# Substitutions in a nanobody directed at an Hpt domain

The helical surface of this Hpt domain-containing protein from Gammaproteobacteria posed a mixed chemical problem. Exposed leucine and valine side chains lay near acidic and basic groups, beside a stretch of small residues. A binder had to cover nonpolar surface while accommodating the polar groups around it. All structures and outcomes described here were computational predictions, untested by experiment.

Target sequence: MIEAEDAVNYDALGALRSVLGLEFADLIRDFNEQMATGLARMEFALAQQDSARIRSIAHTLKGSALSLHCKPLADCCARVERGADQLAVGNEGSLLEDLRDSVRATVRAIDDWIG

Starting nanobody (VHH): QVQLQESGGGLVQAGGSLRLSCAASGSSFRISIMGWYRQAPGKEREFVAGINFFGNTDYADSVKGRFTISRDNAKNTVYLQMNSLKPEDTAVYYCAVRRGFNLALLRDPGGGSAYWGQGTQVTVSS

Backbone model:
């Protein structure tokens, strides 16, 4: 379902595709891999109660989301980054699930847009 | 596929300056982030400075104001100007390159693959 705010700024992503040409597909593949790896690393850091690592991973994922103009995902990463101490002690609410959902929605939206 | 060659290292007295260069050859990424790392004896490799294709930069706190990173995209070369050198700057300096825009990947040890140079020794005597 499309939220009130699109998962991706498609005009900006299209402009980036025009600039990068053949390298755009490689960038998207790298992005998808970074998201999957980042989620796995996040879950491991949570199991270790490592708030510094959770914060660092979230910061990295936020930067990658901004690089592809995926503002809702970047905002979600920012919330995880700010809430890392609370996540580490099990006071997580829905933050980690929100991140997983946002990653899934973003990856799907880009894939659908590429066709 | 990508080969990185560092140069410009050497021996210098405290307070001195050095300029490191790192030239990339072979297969290349037009869109890349490039960085400098260093490793002192008995210590882990640490981030020093990074620069993306558009010229945005990031620096480790220990070198801010003393070191300047720059790049020449036409030559696929990154430079590190090191001023006001201190004995604690003594290390082997490594150049690295990665695909993408996100400078944060240079500080994230689990952030994916990079190509590395062989390193150049910088020694700062007191």

Residues were numbered sequentially along each chain, not by an antibody convention. A script chose the substitutions, and each design was compared with the baseline, the best sequence up to that point.

## Design 1: S28->N, R99->Y, G110->S

When the binder underwent S28->N, R99->Y and G110->S, the complex was predicted to form less readily. No reliable binding orientation emerged. In the baseline, binder S28 and G110 only grazed the target, whereas R99 in CDR3 formed salt bridges with target D26 and D30. Loss of that positive charge was a plausible cause, although it was not isolated.

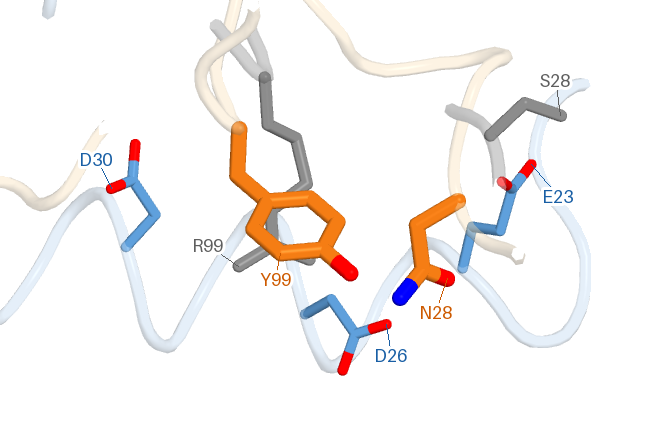
R99->Y and S28->N near target E23, D26 and D30, with old side chains in gray, new ones in orange and target residues in blue. These views use one predicted model apiece and draw its polar contacts as dashes; a bond that most other predictions lack is treated as absent in the text.

## Design 2: F101->N

Given F101->N, expected binding was essentially unaltered, and the baseline was kept. The binder's CDR3 phenylalanine had rested against target L16, L20 and S67, while asparagine only brushed L27 and S67. The aromatic ring therefore appeared dispensable despite its nonpolar contacts.

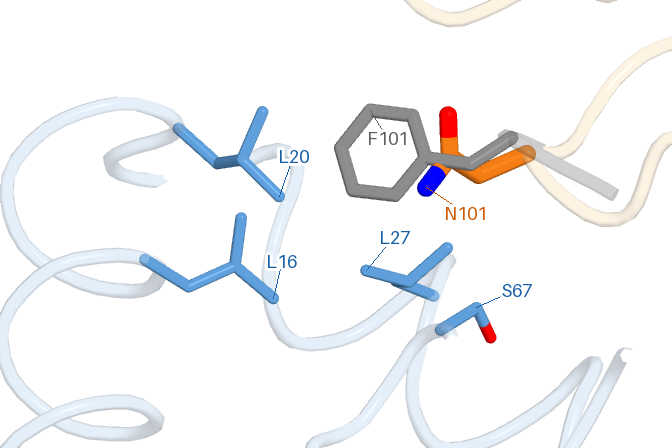
F101->N with target L16, L20, L27 and S67.

## Design 3: I31->M, N102->L, A104->T

In the I31->M, N102->L, A104->T variant, predicted recognition was poorer than in the baseline. The binder could not be placed with confidence. Its I31 had covered target L20, and its A104 had lain at the edge of target H59 and T60. Binder N102 had nestled against target G63 and S64, hydrogen bonding to S64 and the T60 backbone. A leucine side chain could not make those bonds, which may have contributed.

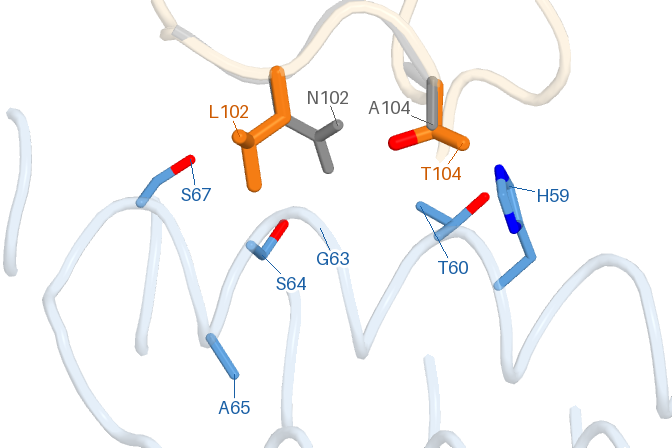
N102->L and A104->T, laid onto the baseline pose, near target H59, T60, G63 and S64.

## Design 4: S28->H, R99->H, N102->S

With S28->H, R99->H and N102->S, the complex was predicted to form less readily, and its geometry was uncertain. Histidine, being mostly neutral, was probably a poor replacement for binder R99 opposite target D26 and D30. Serine may have been too short to reproduce the hydrogen bonds of binder N102. Neither effect could be separated from the other or from the change at peripheral S28.

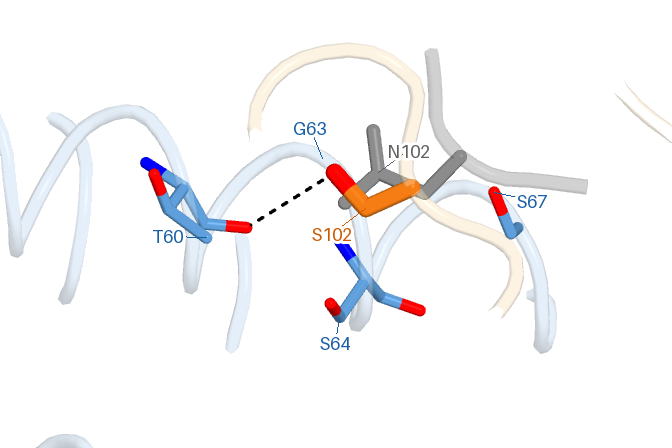
N102->S with target T60, G63, S64 and S67.

## Design 5: R99->D

Given R99->D alone, expected binding was greatly diminished. No dependable pose remained. The substitution put a carboxylate where binder arginine had paired with target D26 and D30, presumably turning attraction into repulsion. Although target R29 lay close by, this region appeared to act as an acidic patch.

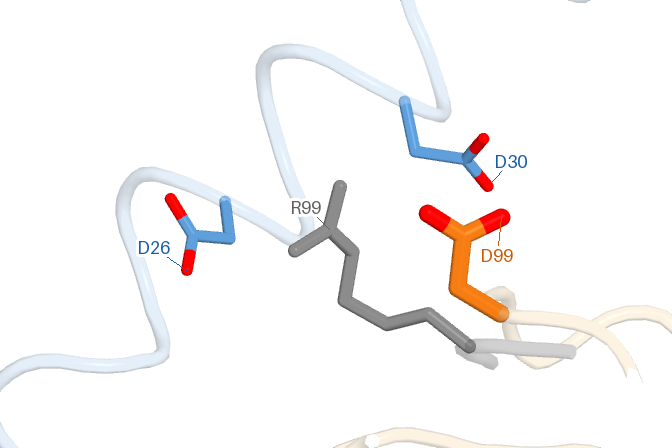
R99->D with target D26 and D30.

## Design 6: S32->A, M34->A, F101->I

In the S32->A, M34->A, F101->I variant, predicted recognition was greatly improved, and this design became the baseline. Binder I101 settled against target L27 and S67, whereas phenylalanine had contacted L16, L20 and S67. The compact, branched side chain may have fitted that surface better. The CDR1 positions 32 and 34 had no persistent target contact before or after, but could have influenced loop shape, so the gain belonged to the set as a whole.

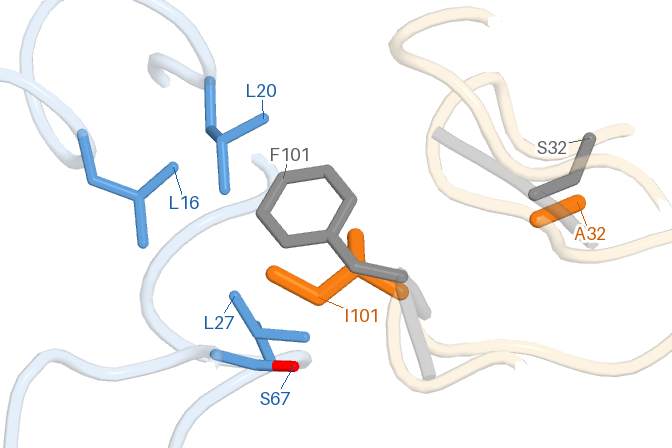
F101->I and S32->A with target L16, L20, L27 and S67.

## Design 7: F53->L, A104->L, P109->S

After F53->L, A104->L and P109->S, the complex was predicted to form less readily. In the binder's CDR2, L53 kept little of the phenylalanine's contact with target L20. Binder L104 pressed more closely than alanine on target H59 and T60, and S109 came just within reach of target R41. Binder R98 took over the salt bridge to target D30 from R99, while D108 stopped resting on target T60. The new contacts evidently did not offset these disturbances.

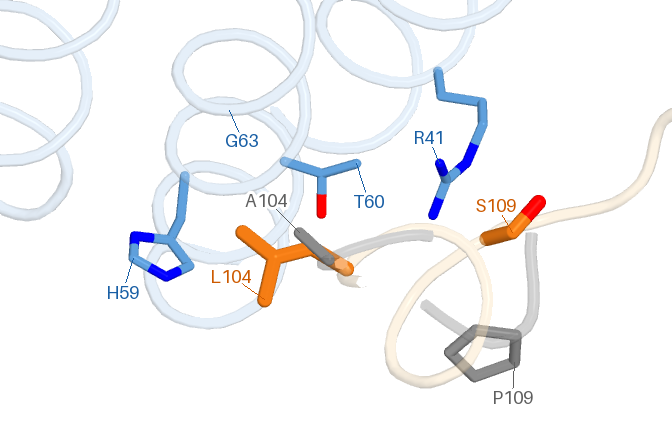
A104->L and P109->S with target R41, H59, T60 and G63.

## Design 8: I101->Q

Given I101->Q, expected binding was sharply diminished. Glutamine only skimmed target L27 and lost the isoleucine's contact with S67. Binder D108 also lost its close fit to target T60, although binder R30 moved against target E23. Since asparagine had earlier matched phenylalanine, the result suggested a specific benefit from isoleucine's nonpolar shape, beyond hydrophobicity alone.

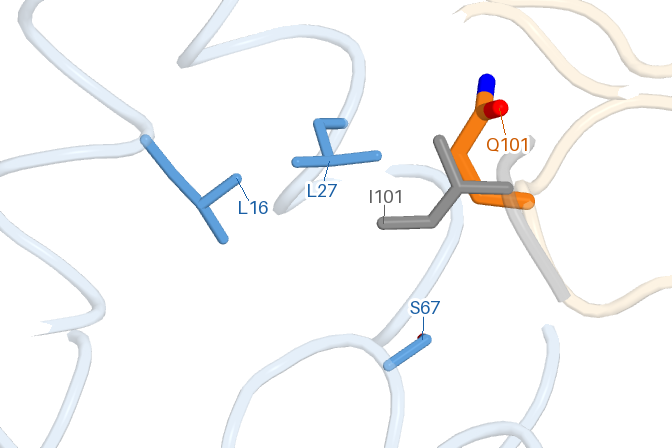
I101->Q with target L16, L27 and S67.

## Design 9: G100->K, L105->F, D108->E

In the G100->K, L105->F, D108->E variant, predicted recognition was far poorer than in the baseline. The binder adopted a different pose, in which none of the new CDR3 residues held a lasting contact. Previously, its G100 had grazed target L27, L105 had leaned on target Q34 and T60, and D108 had formed a salt bridge with target R41 and a hydrogen bond with T60. Every replacement was larger, so the loop may no longer have fitted.

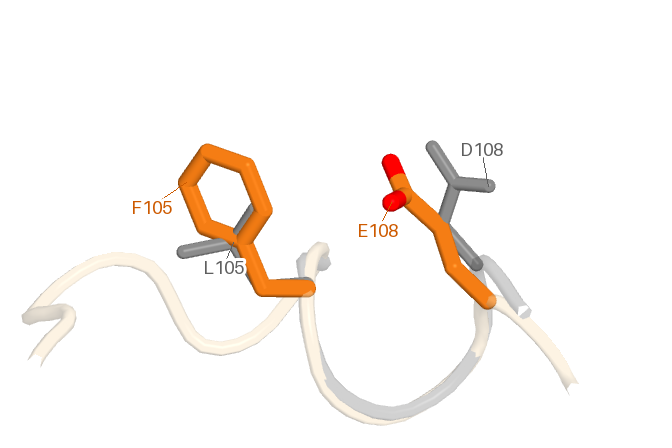
D108->E and L105->F, with the old binder laid onto the new pose and no target residue close enough to draw.

## Design 10: G110->D

When the binder underwent G110->D, the complex was predicted to form less readily. Glycine had made only slight contact with target R41, whereas aspartate lay against it and formed salt bridges with target R41 and R53. These apparently favorable contacts did not explain the outcome. The cost of desolvating a carboxylate was one possibility.

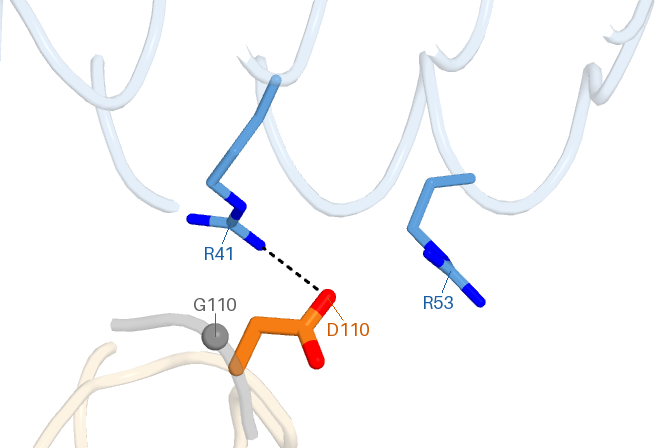
G110->D with target R41 and R53.

## Design 11: F29->G, R30->G, I101->R

Given F29->G, R30->G and I101->R, expected binding was greatly diminished. No convincing arrangement of the chains was found. Binder F29 had been marginal to the interface, but its neighbor R30 had formed a salt bridge with target E23 and a hydrogen bond to the V19 backbone. The glycines removed these side chains and may have loosened CDR1, while binder R101 brought a long, charged group to a position facing target L27. Any of these changes could have been responsible.

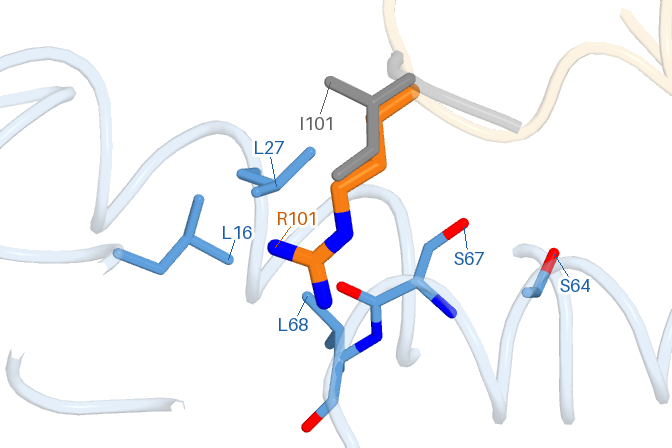
I101->R, laid onto the baseline pose, near target L16, L27, S64, S67 and L68.

## Design 12: R99->K, L105->A, G111->P

In the R99->K, L105->A, G111->P variant, predicted recognition was far poorer than in the baseline. The pose was unresolved. Lysine preserved the binder's charge opposite target D26 and D30 but lacked arginine's broad hydrogen-bonding group. Alanine shortened the side chain that had reached target Q34 and T60, and proline constrained the backbone near target R41. Retaining the charge was thus insufficient in this combination, although lysine was not tested alone.

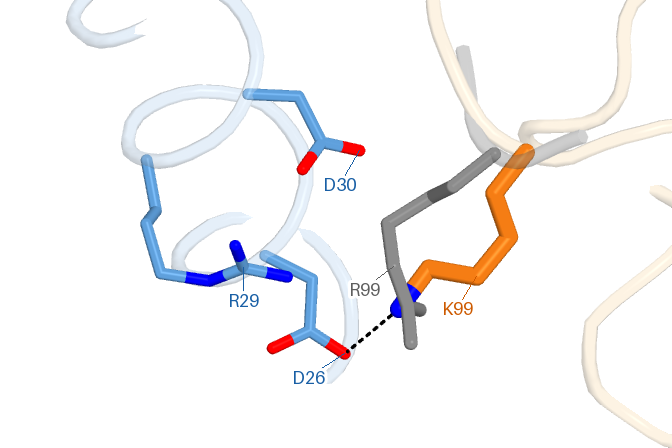
R99->K with target D26, R29 and D30.

## Design 13: I33->V

With I33->V, the complex was predicted to form more readily, and this design became the baseline. Neither residue at this CDR1 position made sustained contact with the target, and binder L105 lost its contact with target T60. The contacts therefore offered no explanation, though the smaller side chain may have altered how the loops were supported.

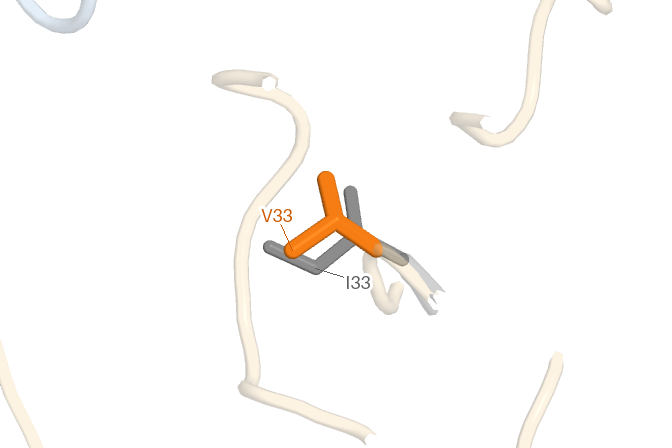
I33->V, with no target residue close enough to draw.

## Design 14: R30->F

Given R30->F, expected binding was diminished. The binder's arginine had lain along target L20, hydrogen bonded to the V19 and L20 backbone, and paired with E23. Phenylalanine merely grazed E23, and a regained salt bridge between binder R99 and target D26 did not compensate. This position appeared to need a charged hydrogen-bond donor despite the nonpolar residues nearby.

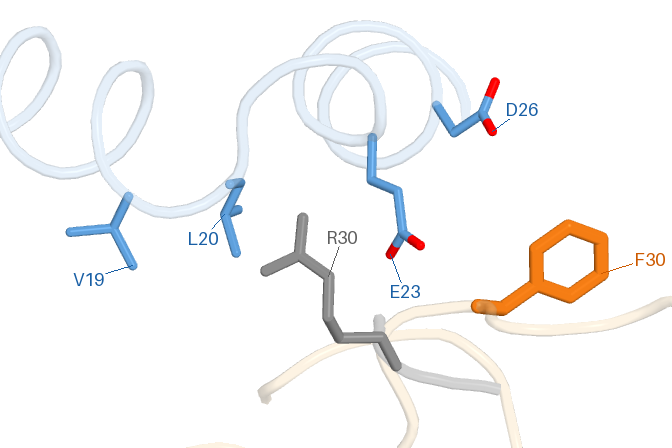
R30->F with target V19, L20, E23 and D26.

## Design 15: F53->G, R99->V, L105->E

In the F53->G, R99->V, L105->E variant, predicted recognition was far poorer than in the baseline. No trustworthy pose was obtained. The binder gave up the ring covering target V19 and L20, the arginine paired with target D30, and the leucine against target Q34. With nonpolar and ionic contacts removed together, no single cause could be assigned.

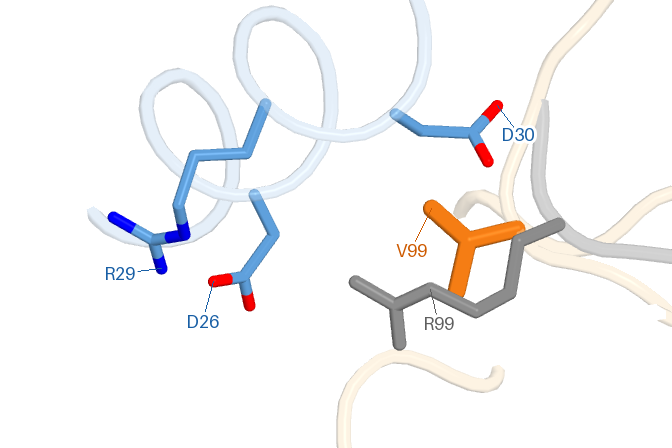
R99->V with target D26, R29 and D30.

## Design 16: G110->L

After G110->L, the complex was predicted to form about as readily, and the baseline was kept. Binder G110 had made a backbone hydrogen bond to target R41, while leucine instead lay against target I57 and T60. Binder D108 left target R41 and T60 for a salt bridge with target R53. Binder R99 and A104 gained contact with target D26 and T60, respectively. The gains and losses appeared to cancel.

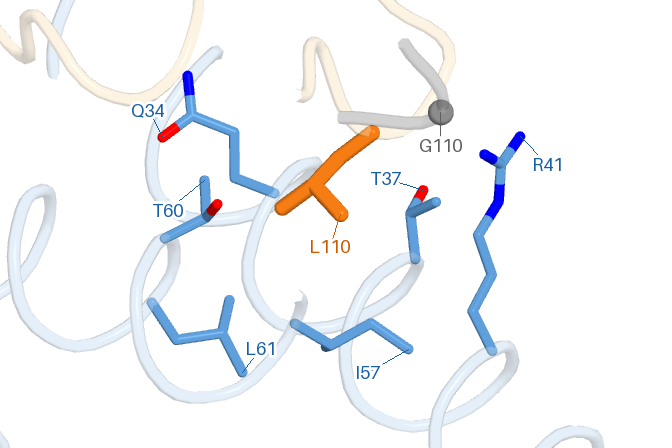
G110->L with target Q34, T37, R41, I57, T60 and L61.

## The resulting complex

Design 13 was the best overall, carrying S32->A, I33->V, M34->A and F101->I. Its predicted binding was far better than that of the starting nanobody, although its interface was modelled with only moderate confidence.

Final sequence: QVQLQESGGGLVQAGGSLRLSCAASGSSFRIAVAGWYRQAPGKEREFVAGINFFGNTDYADSVKGRFTISRDNAKNTVYLQMNSLKPEDTAVYYCAVRRGINLALLRDPGGGSAYWGQGTQVTVSS

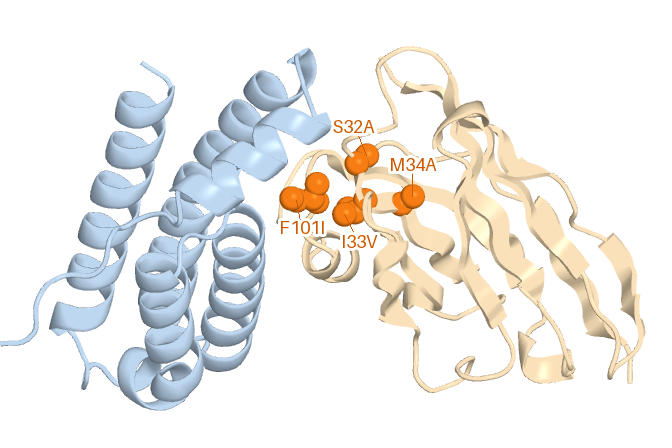
The whole final complex, with the target in pale blue, the binder in pale orange and side chains that differ from the start as orange spheres.

## Requirements of the site

The predictions favored arginine at binder position 30, facing target E23 and the V19 and L20 backbone, and at position 99, facing target D30 and nearby D26. They also favored a compact, branched nonpolar residue at binder position 101, against target L27 and S67. Single substitutions supported each of these choices.

Other features were retained without being tested individually. Binder I31, F53 and F54 provided nonpolar cover for target L16, V19 and L20, and binder S28 hydrogen bonded to target E23. The amide of binder N102 suited the small residues at target T60, G63 and S64, while binder L105 lay against target Q34. Binder D108 paired with target R41 and T60, although another arrangement was tolerated. Small residues at binder positions 32 to 34 accompanied the predicted gains without contacting the target.

The predictions argued against an acid at binder position 99 or 110, phenylalanine at 30, glutamine at 101, and enlarging 100, 105 and 108 together. They favored preserving the existing charge pairs and close fit over adding salt bridges or nonpolar bulk.